The target is a type II toxin-antitoxin system death-on-curing family toxin from Gammaproteobacteria.

Target sequence: MIDLDDLTHLTALEIRAIHDSILMGNPGLKGSRPDLSVDSLIGRIHTNLAYQPAASIAEVAALYAEVIARGHVFNDGNKRTALVCMLTFLDLNGYTLKADQNAVADQMVDLAEGKLGRQLFSTWLAPKLLSH

Starting nanobody, numbered sequentially along the chain: DVQLQESGGGSVQAGGSLTLSCTASGLVNRIIMMGWYRQAPGKERELIATITRPGFILYKDSVQGRFIITRDNTGDNTKSTVTLQMNRLKPEDTAVYYCNTLDLKDAIRTWGQGTRVTVSS

Structure prediction before any mutation:
Amino acid sequence: MIDLDDLTHLTALEIRAIHDSILMGNPGLKGSRPDLSVDSLIGRIHTNLAYQPAASIAEVAALYAEVIARGHVFNDGNKRTALVCMLTFLDLNGYTLKADQNAVADQMVDLAEGKLGRQLFSTWLAPKLLSH
Amino acid sequence: DVQLQESGGGSVQAGGSLTLSCTASGLVNRIIMMGWYRQAPGKERELIATITRPGFILYKDSVQGRFIITRDNTGDNTKSTVTLQMNRLKPEDTAVYYCNTLDLKDAIRTWGQGTRVTVSS
Repeated sequence: MIDLDDLTHLTALEIRAIHDSILMGNPGLKGSRPDLSVDSLIGRIHTNLAYQPAASIAEVAALYAEVIARGHVFNDGNKRTALVCMLTFLDLNGYTLKADQNAVADQMVDLAEGKLGRQLFSTWLAPKLLSH
Repeated sequence: DVQLQESGGGSVQAGGSLTLSCTASGLVNRIIMMGWYRQAPGKERELIATITRPGFILYKDSVQGRFIITRDNTGDNTKSTVTLQMNRLKPEDTAVYYCNTLDLKDAIRTWGQGTRVTVSS
């Protein structure tokens, strides 16, 4: 049983590092330029959880994906960064998403564009999570 | 700390294949991404392929379908090895290829020394 109040969360530094790795350029050189708006993504995630506590880890994972994909913090790579961050968050907390990578990518596009809501995305995620 | 041992590379004619290998040792349970960047003369270093700890794979568009990154999970938790199978090589793939890891905590990157790949027309 997982304690939703005792989850391992990503830090702003980790989100930025994942984003820099995803960019097609030289992330080492660009990664030395801090982006203060990444702190706002983590703040929004924690504020949302405090205001609207999640009922499952799938809901927390969906929140990561939504906030990062729709946050417009990065000039490029928001959807891919959101996806990798969500999967890393799940992995840190003992879960692996068992789904076709292309199917997950399609869900991320719909989530980022507002065609898919966070709650429906979490419902899609939940039966596909495998505990370690 | 993480230490990287790179191998593979060399010279081939266009259309040929090469395999790169990168083995990380040390605090490998903290690695969340591992893969390759490349740098051609006069160009910026660019991401070619990476695999995350949960198994998500990213490729640069121009190598998608030609390059295959895999993680070797043999043995125990003391090493992590990734392999880049490079097929249908083009002269444009000529570069120094660098293994890179991203550690989970502190977002620390470790770079390999680089492996030269030369593709002649």

All structures and binding outcomes here are computational predictions, and none has been measured.

The first variant is P54L+L104G. The binder's P54, in CDR2, rests against target L87 and D91, while its L104, in CDR3, meets target L92. Engagement with the target is predicted to fade sharply. No reliable complex emerges, so the new contacts are unknown. Removing a ring that restrains one loop and a hydrophobic side chain from another could each be costly.

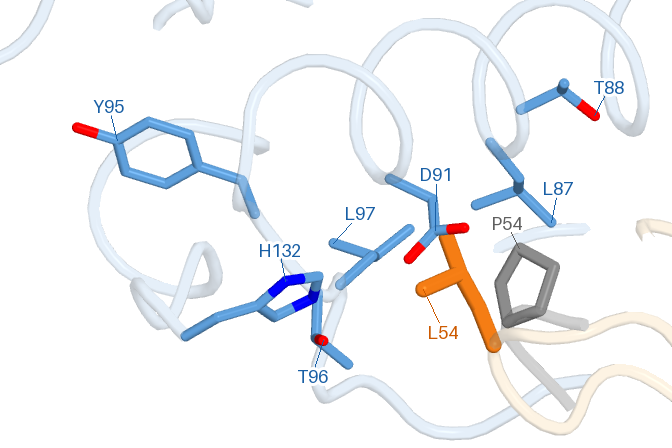
P54L near target L87, D91 and T96, with the old side chain in gray, the new one in orange and target residues in blue. In every panel, a dashed line is a polar contact in that particular model; some don't hold up in repeat predictions, and the text doesn't count them.

A107V+R109M alters CDR3 of the starting design, still the current lead. Binder A107 touches target L13, and binder R109 hydrogen-bonds to target S21 and the backbone of A17. The variant is predicted to grip about as firmly as the lead and is not kept. The valine only grazes target L13, E14 and A17, the methionine settles against target M24, and binder Y37 gains a hydrogen bond to target S21. These contacts may offset the arginine's lost bonds.

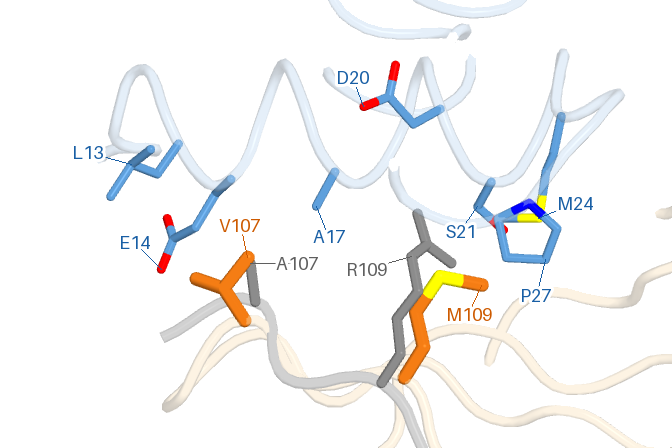
A107V and R109M beside target L13, A17, S21 and M24.

In R53E+D106N, the swaps replace CDR2's R53, which forms a salt bridge with target D91, and CDR3's D106, which brushes target L13. The computed outcome, relative to the current lead, is a large loss. The glutamate hardly reaches D91, and the asparagine finds no lasting partner. Reversing the charge opposite an aspartate is the likelier cause, although the swaps are not tested apart.

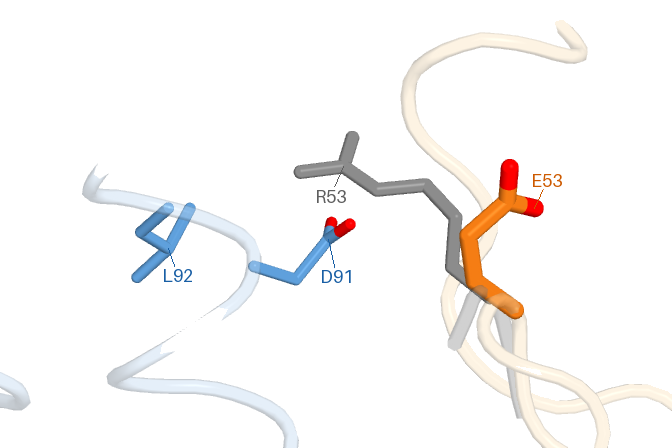
R53E beside target D91 and L92.

M33R+L104V+A107L+R109G reaches into two loops. In CDR1, M33 lies against target I18 and S21; in CDR3, L104 meets target L92, A107 meets target L13, and R109 bonds to target A17 and S21. The combination appears, in the model, to impair binding severely. It yields no trustworthy pose. A charge beside hydrophobic I18 is one plausible liability among several.

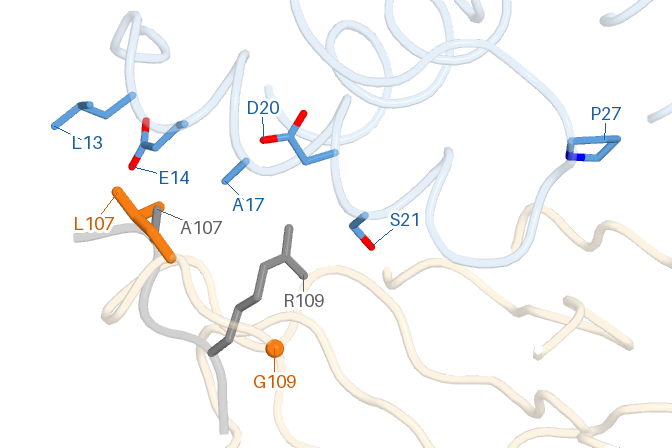
A107L and R109G near target L13, A17 and S21.

R53K+K105W replaces the binder arginine paired with target D91 and a CDR3 lysine that skims target E14. With these swaps in place, the binder is predicted to fall far short of the current lead. The new lysine keeps the salt bridge, but the tryptophan makes no stable contact, and binder R109 loses its bond to the backbone of target A17. Either arginine offers something beyond charge, such as its broad hydrogen-bonding end, or the tryptophan disturbs CDR3.

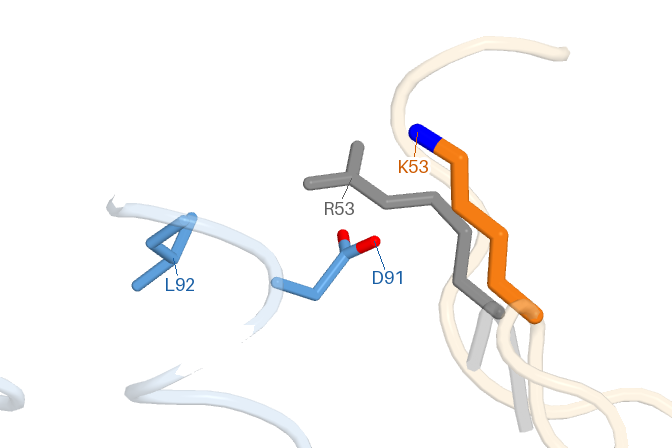
R53K beside target D91 and L92.

The next variant is M33W+P54D+Y59L+R109Q. Binder M33 contacts target I18 and S21, P54 contacts target L87 and D91, Y59 brushes target M24, and R109 bonds to target A17 and S21. The computed reading is a probable large loss in affinity. The tryptophan lies against target S21 and I22, the leucine makes no lasting contact, and the glutamine only skims the surface. The aspartate reaches target T96 but sits close to target D91, suggesting charge repulsion. Binder L58 also loses its hold on target I22.

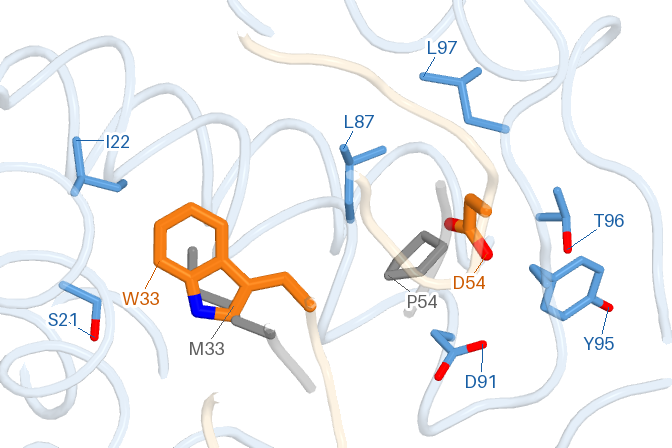
M33W and P54D near target S21, I22, D91 and T96.

P54T+R109Q replaces the binder proline beside target L87 and D91 and the arginine bonded to target A17 and S21. Predicted engagement intensifies, and this variant becomes the current lead. The threonine fits against target D91 and T96, plausibly because it is small, polar and uncharged. The glutamine makes only glancing contact with target S21 and M24, but the binder's framework steps in: Y37 hydrogen-bonds to S21, and both Y37 and W111 meet M24. Shortening residue 109 may let that face approach, though neither swap can be credited alone.

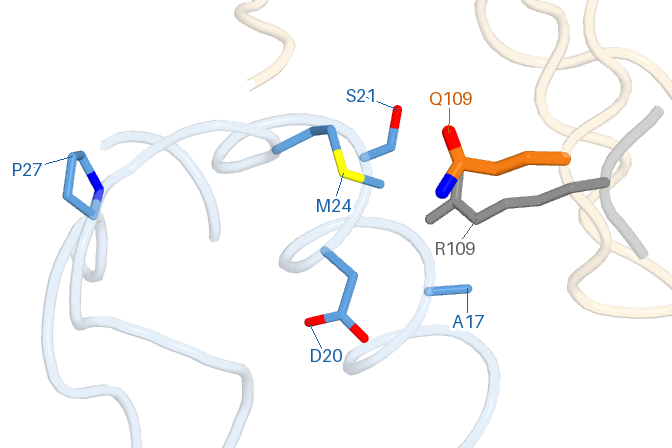
R109Q near target A17, S21 and M24.

V28L+R30S+M33L+A107T builds on that design. Binder V28 and R30, in CDR1, have no lasting target contact; M33 now only grazes target S21, I22 and V84; and A107 touches target L13. The result is predicted to grip more firmly and takes over as the current lead, carrying all these swaps forward. The CDR1 positions remain as loosely engaged as before, whereas the threonine spans target L13, E14 and A17. Binder F56 also gains target V104, and the backbone of binder Y59 bonds to target R80. A closer fit along the target helix may help, but indirect effects from CDR1 remain possible.

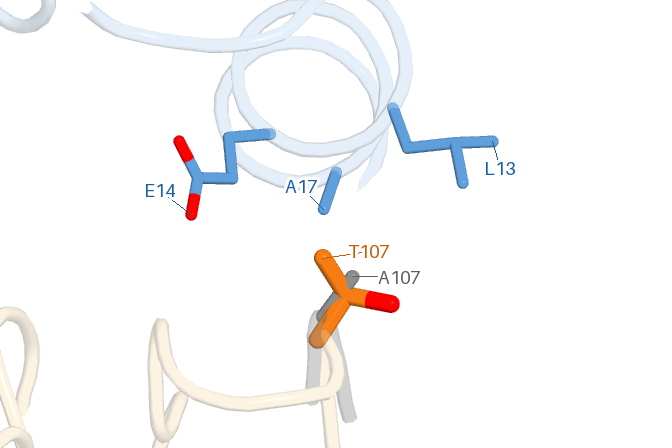
A107T beside target L13, E14 and A17.

R53Y+L58W puts aromatic rings in CDR2, where R53 pairs with target D91 and L58 rests against target I22. Against the current lead, the predicted outcome is a heavy loss. The tyrosine touches D91 without a salt bridge, and the tryptophan contacts target R80 instead of I22. Binder Y37 loses target S21 and M24, and binder Y59 loses its bond to R80. The extra bulk may lever this face away, compounding the missing charge pair.

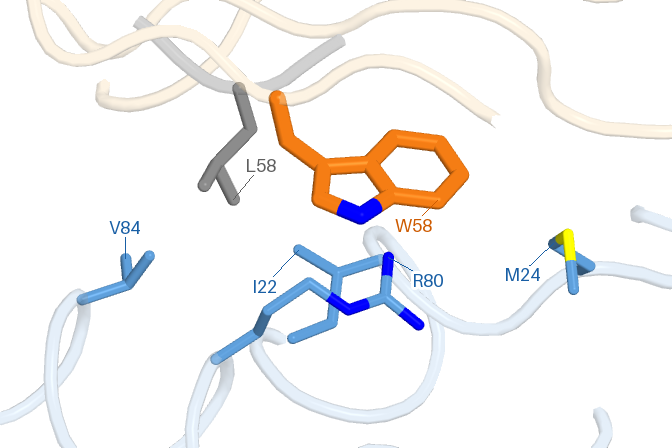
L58W among target I22, M24, R80 and V84.

R53Y+I57P+L58Y+L102Q changes the binder's contacts with target D91 and I22, along with I57, whose backbone bonds to target Q101, and CDR3's L102, which covers target A17 and I18. The set appears to impair predicted binding greatly. No dependable pose is found. Proline lacks a backbone NH and glutamine is a polar substitute on a hydrophobic patch, but the cause cannot be assigned.

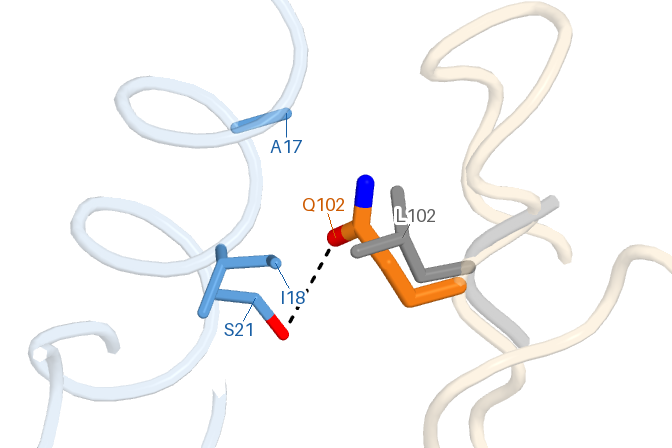
L102Q beside target A17, I18 and S21.

I32E+L33Q+T50W+F56N spans CDR1 and CDR2. Binder I32 contacts target I18 and T88, L33 grazes target S21, I22 and V84, T50 has no regular partner, and F56 nestles among target L83, L87, Q101 and V104. With these swaps, the binder is predicted to roughly match the current lead, which stays in place. The pose shifts, however. The tryptophan covers target V84 and L87, the glutamine bonds to target T88, and the asparagine bonds to target D91 and the backbone of Y95 and L97. These gains may balance the loss of binder R53's salt bridge and the glutamate's closeness to D91.

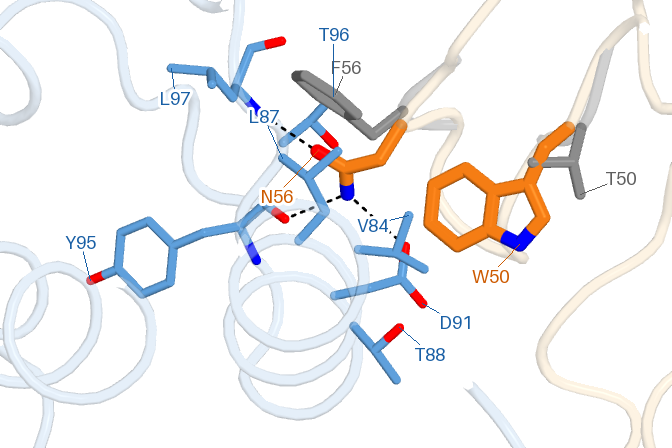
T50W and F56N near target V84, L87, D91, Y95 and L97, with the old binder laid onto the new pose.

F56T+L104V shrinks the binder phenylalanine lying among target L83, L87, Q101 and V104, and the leucine that now meets target E14 and L92. Affinity is expected to drop steeply. The threonine retains only target L87, while the valine contacts target E14, I18 and T88 but misses L92. A new salt bridge from binder K105 to target E14 does not rescue the variant. Lost hydrophobic coverage is the likely cost, here with no added tryptophan to compensate.

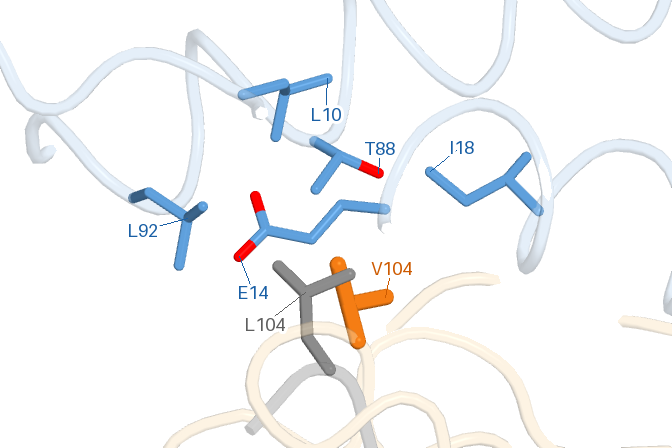
L104V near target E14, I18, T88 and L92.

In I32G+L33F+T54Y+L58F, the outgoing binder residues are I32 at target I18 and T88, L33 loosely near target S21, I22 and V84, T54 at target D91 and T96, and L58 at target I22. Modelled engagement fades markedly. The glycine loses contact, while all the rings find partners: binder F33 at target I18 and V84, Y54 at target L87, T88 and D91, and F58 at target I22, R80 and V84. Yet the pose shifts, and the hydrogen bonds from binder Y37 and Y59 disappear. Added bulk seems to come at the expense of fit.

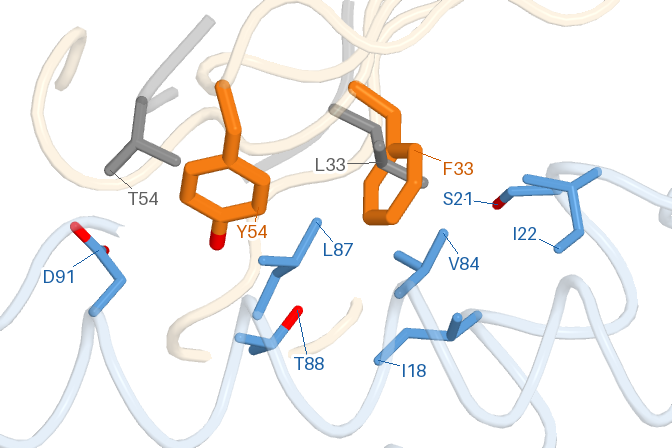
L33F and T54Y near target I18, V84, L87 and D91.

F56L+L104P replaces the binder ring beside target L83, L87, Q101 and V104, and the leucine beside target E14 and L92. The variant is predicted to grip far less firmly than the current lead. Its placement on the target is unresolved. Leucine may underfill the ring's site, and proline may distort CDR3.

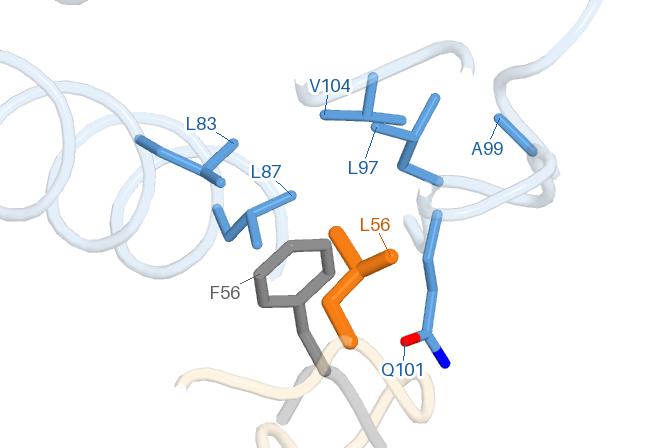
F56L among target L83, L87, Q101 and V104.

L33G+G55K+L58M+L102I alters binder L33, lightly touching target S21, I22 and V84; G55, skimming target Q101; L58, against target I22; and L102, over target A17 and I18. The computed outcome is a large loss relative to the current lead. Without a credible pose, contacts offer no explanation, though replacing a loop glycine can strain the backbone.

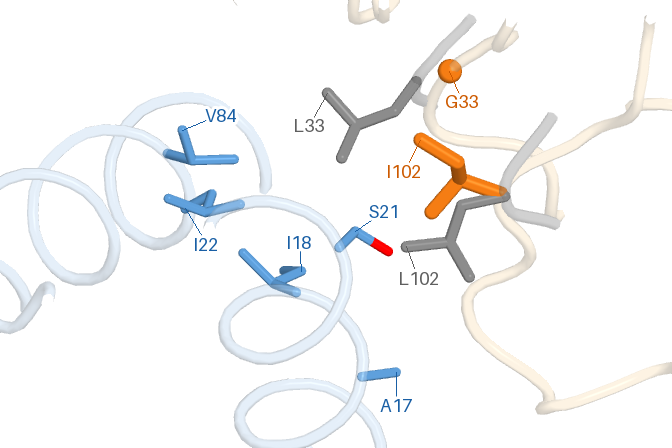
L33G and L102I near target A17, I18, I22 and V84.

R53L+F56L puts leucine in place of both the binder's partner for target D91 and its ring among target L83, L87, Q101 and V104. The pair appears to weaken predicted binding drastically. The model settles on no convincing complex. Giving up a salt bridge and broad aromatic contact together probably leaves CDR2 poorly anchored.

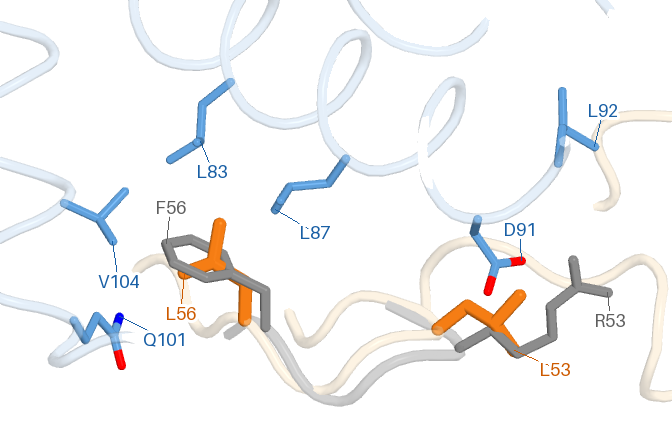
R53L and F56L near target L83, L87, D91 and V104.

M34Y+T107K+I108K+Q109M changes binder M34 and I108, neither in regular contact with the target, plus T107 at target L13, E14 and A17 and Q109, loosely beside target S21 and M24. So modified, the binder is predicted to perform about as well as the current lead and does not replace it. Positions 34 and 108 stay disengaged, the lysine at 107 keeps the threonine's partners, and the methionine lies more fully against S21 and M24. This edge of the interface seems to accommodate flexible side chains without clearly rewarding them.

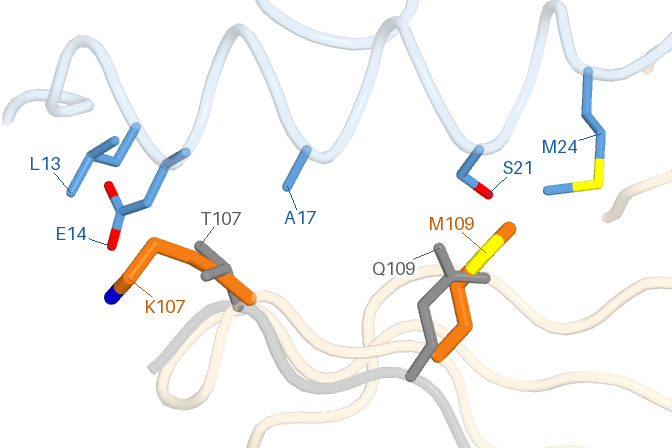
T107K and Q109M beside target L13, E14, A17, S21 and M24.

I32S+T54L+Y59W+L102K replaces binder I32 at target I18 and T88, T54 at target D91 and T96, Y59 with its backbone bond to target R80, and L102 at target A17 and I18. The prediction points to a large loss in affinity. No well-defined pose results. Trading the hydrophobic residues around target I18 for polar or charged ones is a plausible cause, though the other swaps may contribute.

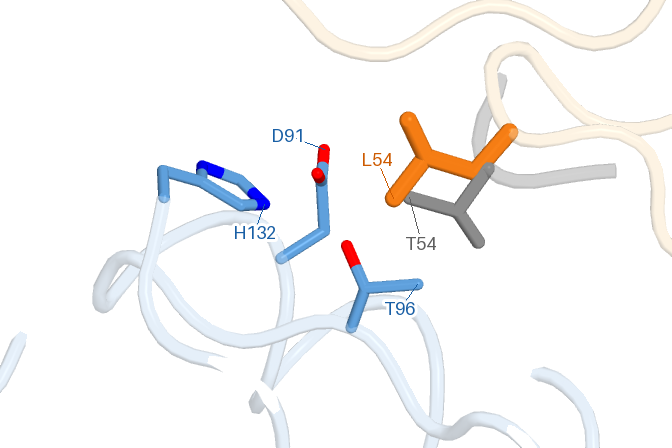
T54L near target D91, T96 and H132.

The best design overall is V28L+R30S+M33L+P54T+A107T+R109Q. It has a confidently modelled interface and is predicted to bind far better than the starting nanobody.

Final sequence: DVQLQESGGGSVQAGGSLTLSCTASGLLNSIILMGWYRQAPGKERELIATITRTGFILYKDSVQGRFIITRDNTGDNTKSTVTLQMNRLKPEDTAVYYCNTLDLKDTIQTWGQGTRVTVSS

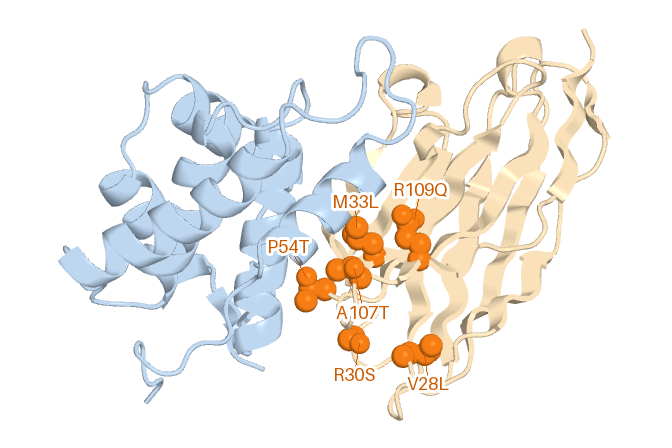
The final complex, with the target in pale blue, the binder in pale orange and side chains that differ from the start as orange spheres.

For this target, the predictions favor well-fitted hydrophobic side chains on its helices, supported by polar anchors. Binder F56 covers target L83, L87 and V104, L58 meets target I22, I32 and L102 flank target I18, and L104 reaches target L92. Binder R53 supplies the positive partner for target D91, and the backbones of binder I57 and Y59 bond to target Q101 and R80. The framework takes part too: Y37 bonds to target S21 and joins R45, L47 and W111 around target M24, while D61 pairs with target R80.

Compact, uncharged threonine suits binder positions 54 and 107 in the best design, leucine serves at 33, and 109 can give up its arginine for glutamine or methionine. The predictions discourage acidic residues near target D91, bulky side chains at 54, aromatic rings at 58, and replacement of R53, F56, L102 or L104. The variant that holds level despite losing F56 and adding an acid near D91 does so in a shifted pose with new contacts. Because every variant combines swaps, these preferences are inferences from combinations, and they favor keeping the hydrophobic fit and its polar anchors intact over simply adding contact.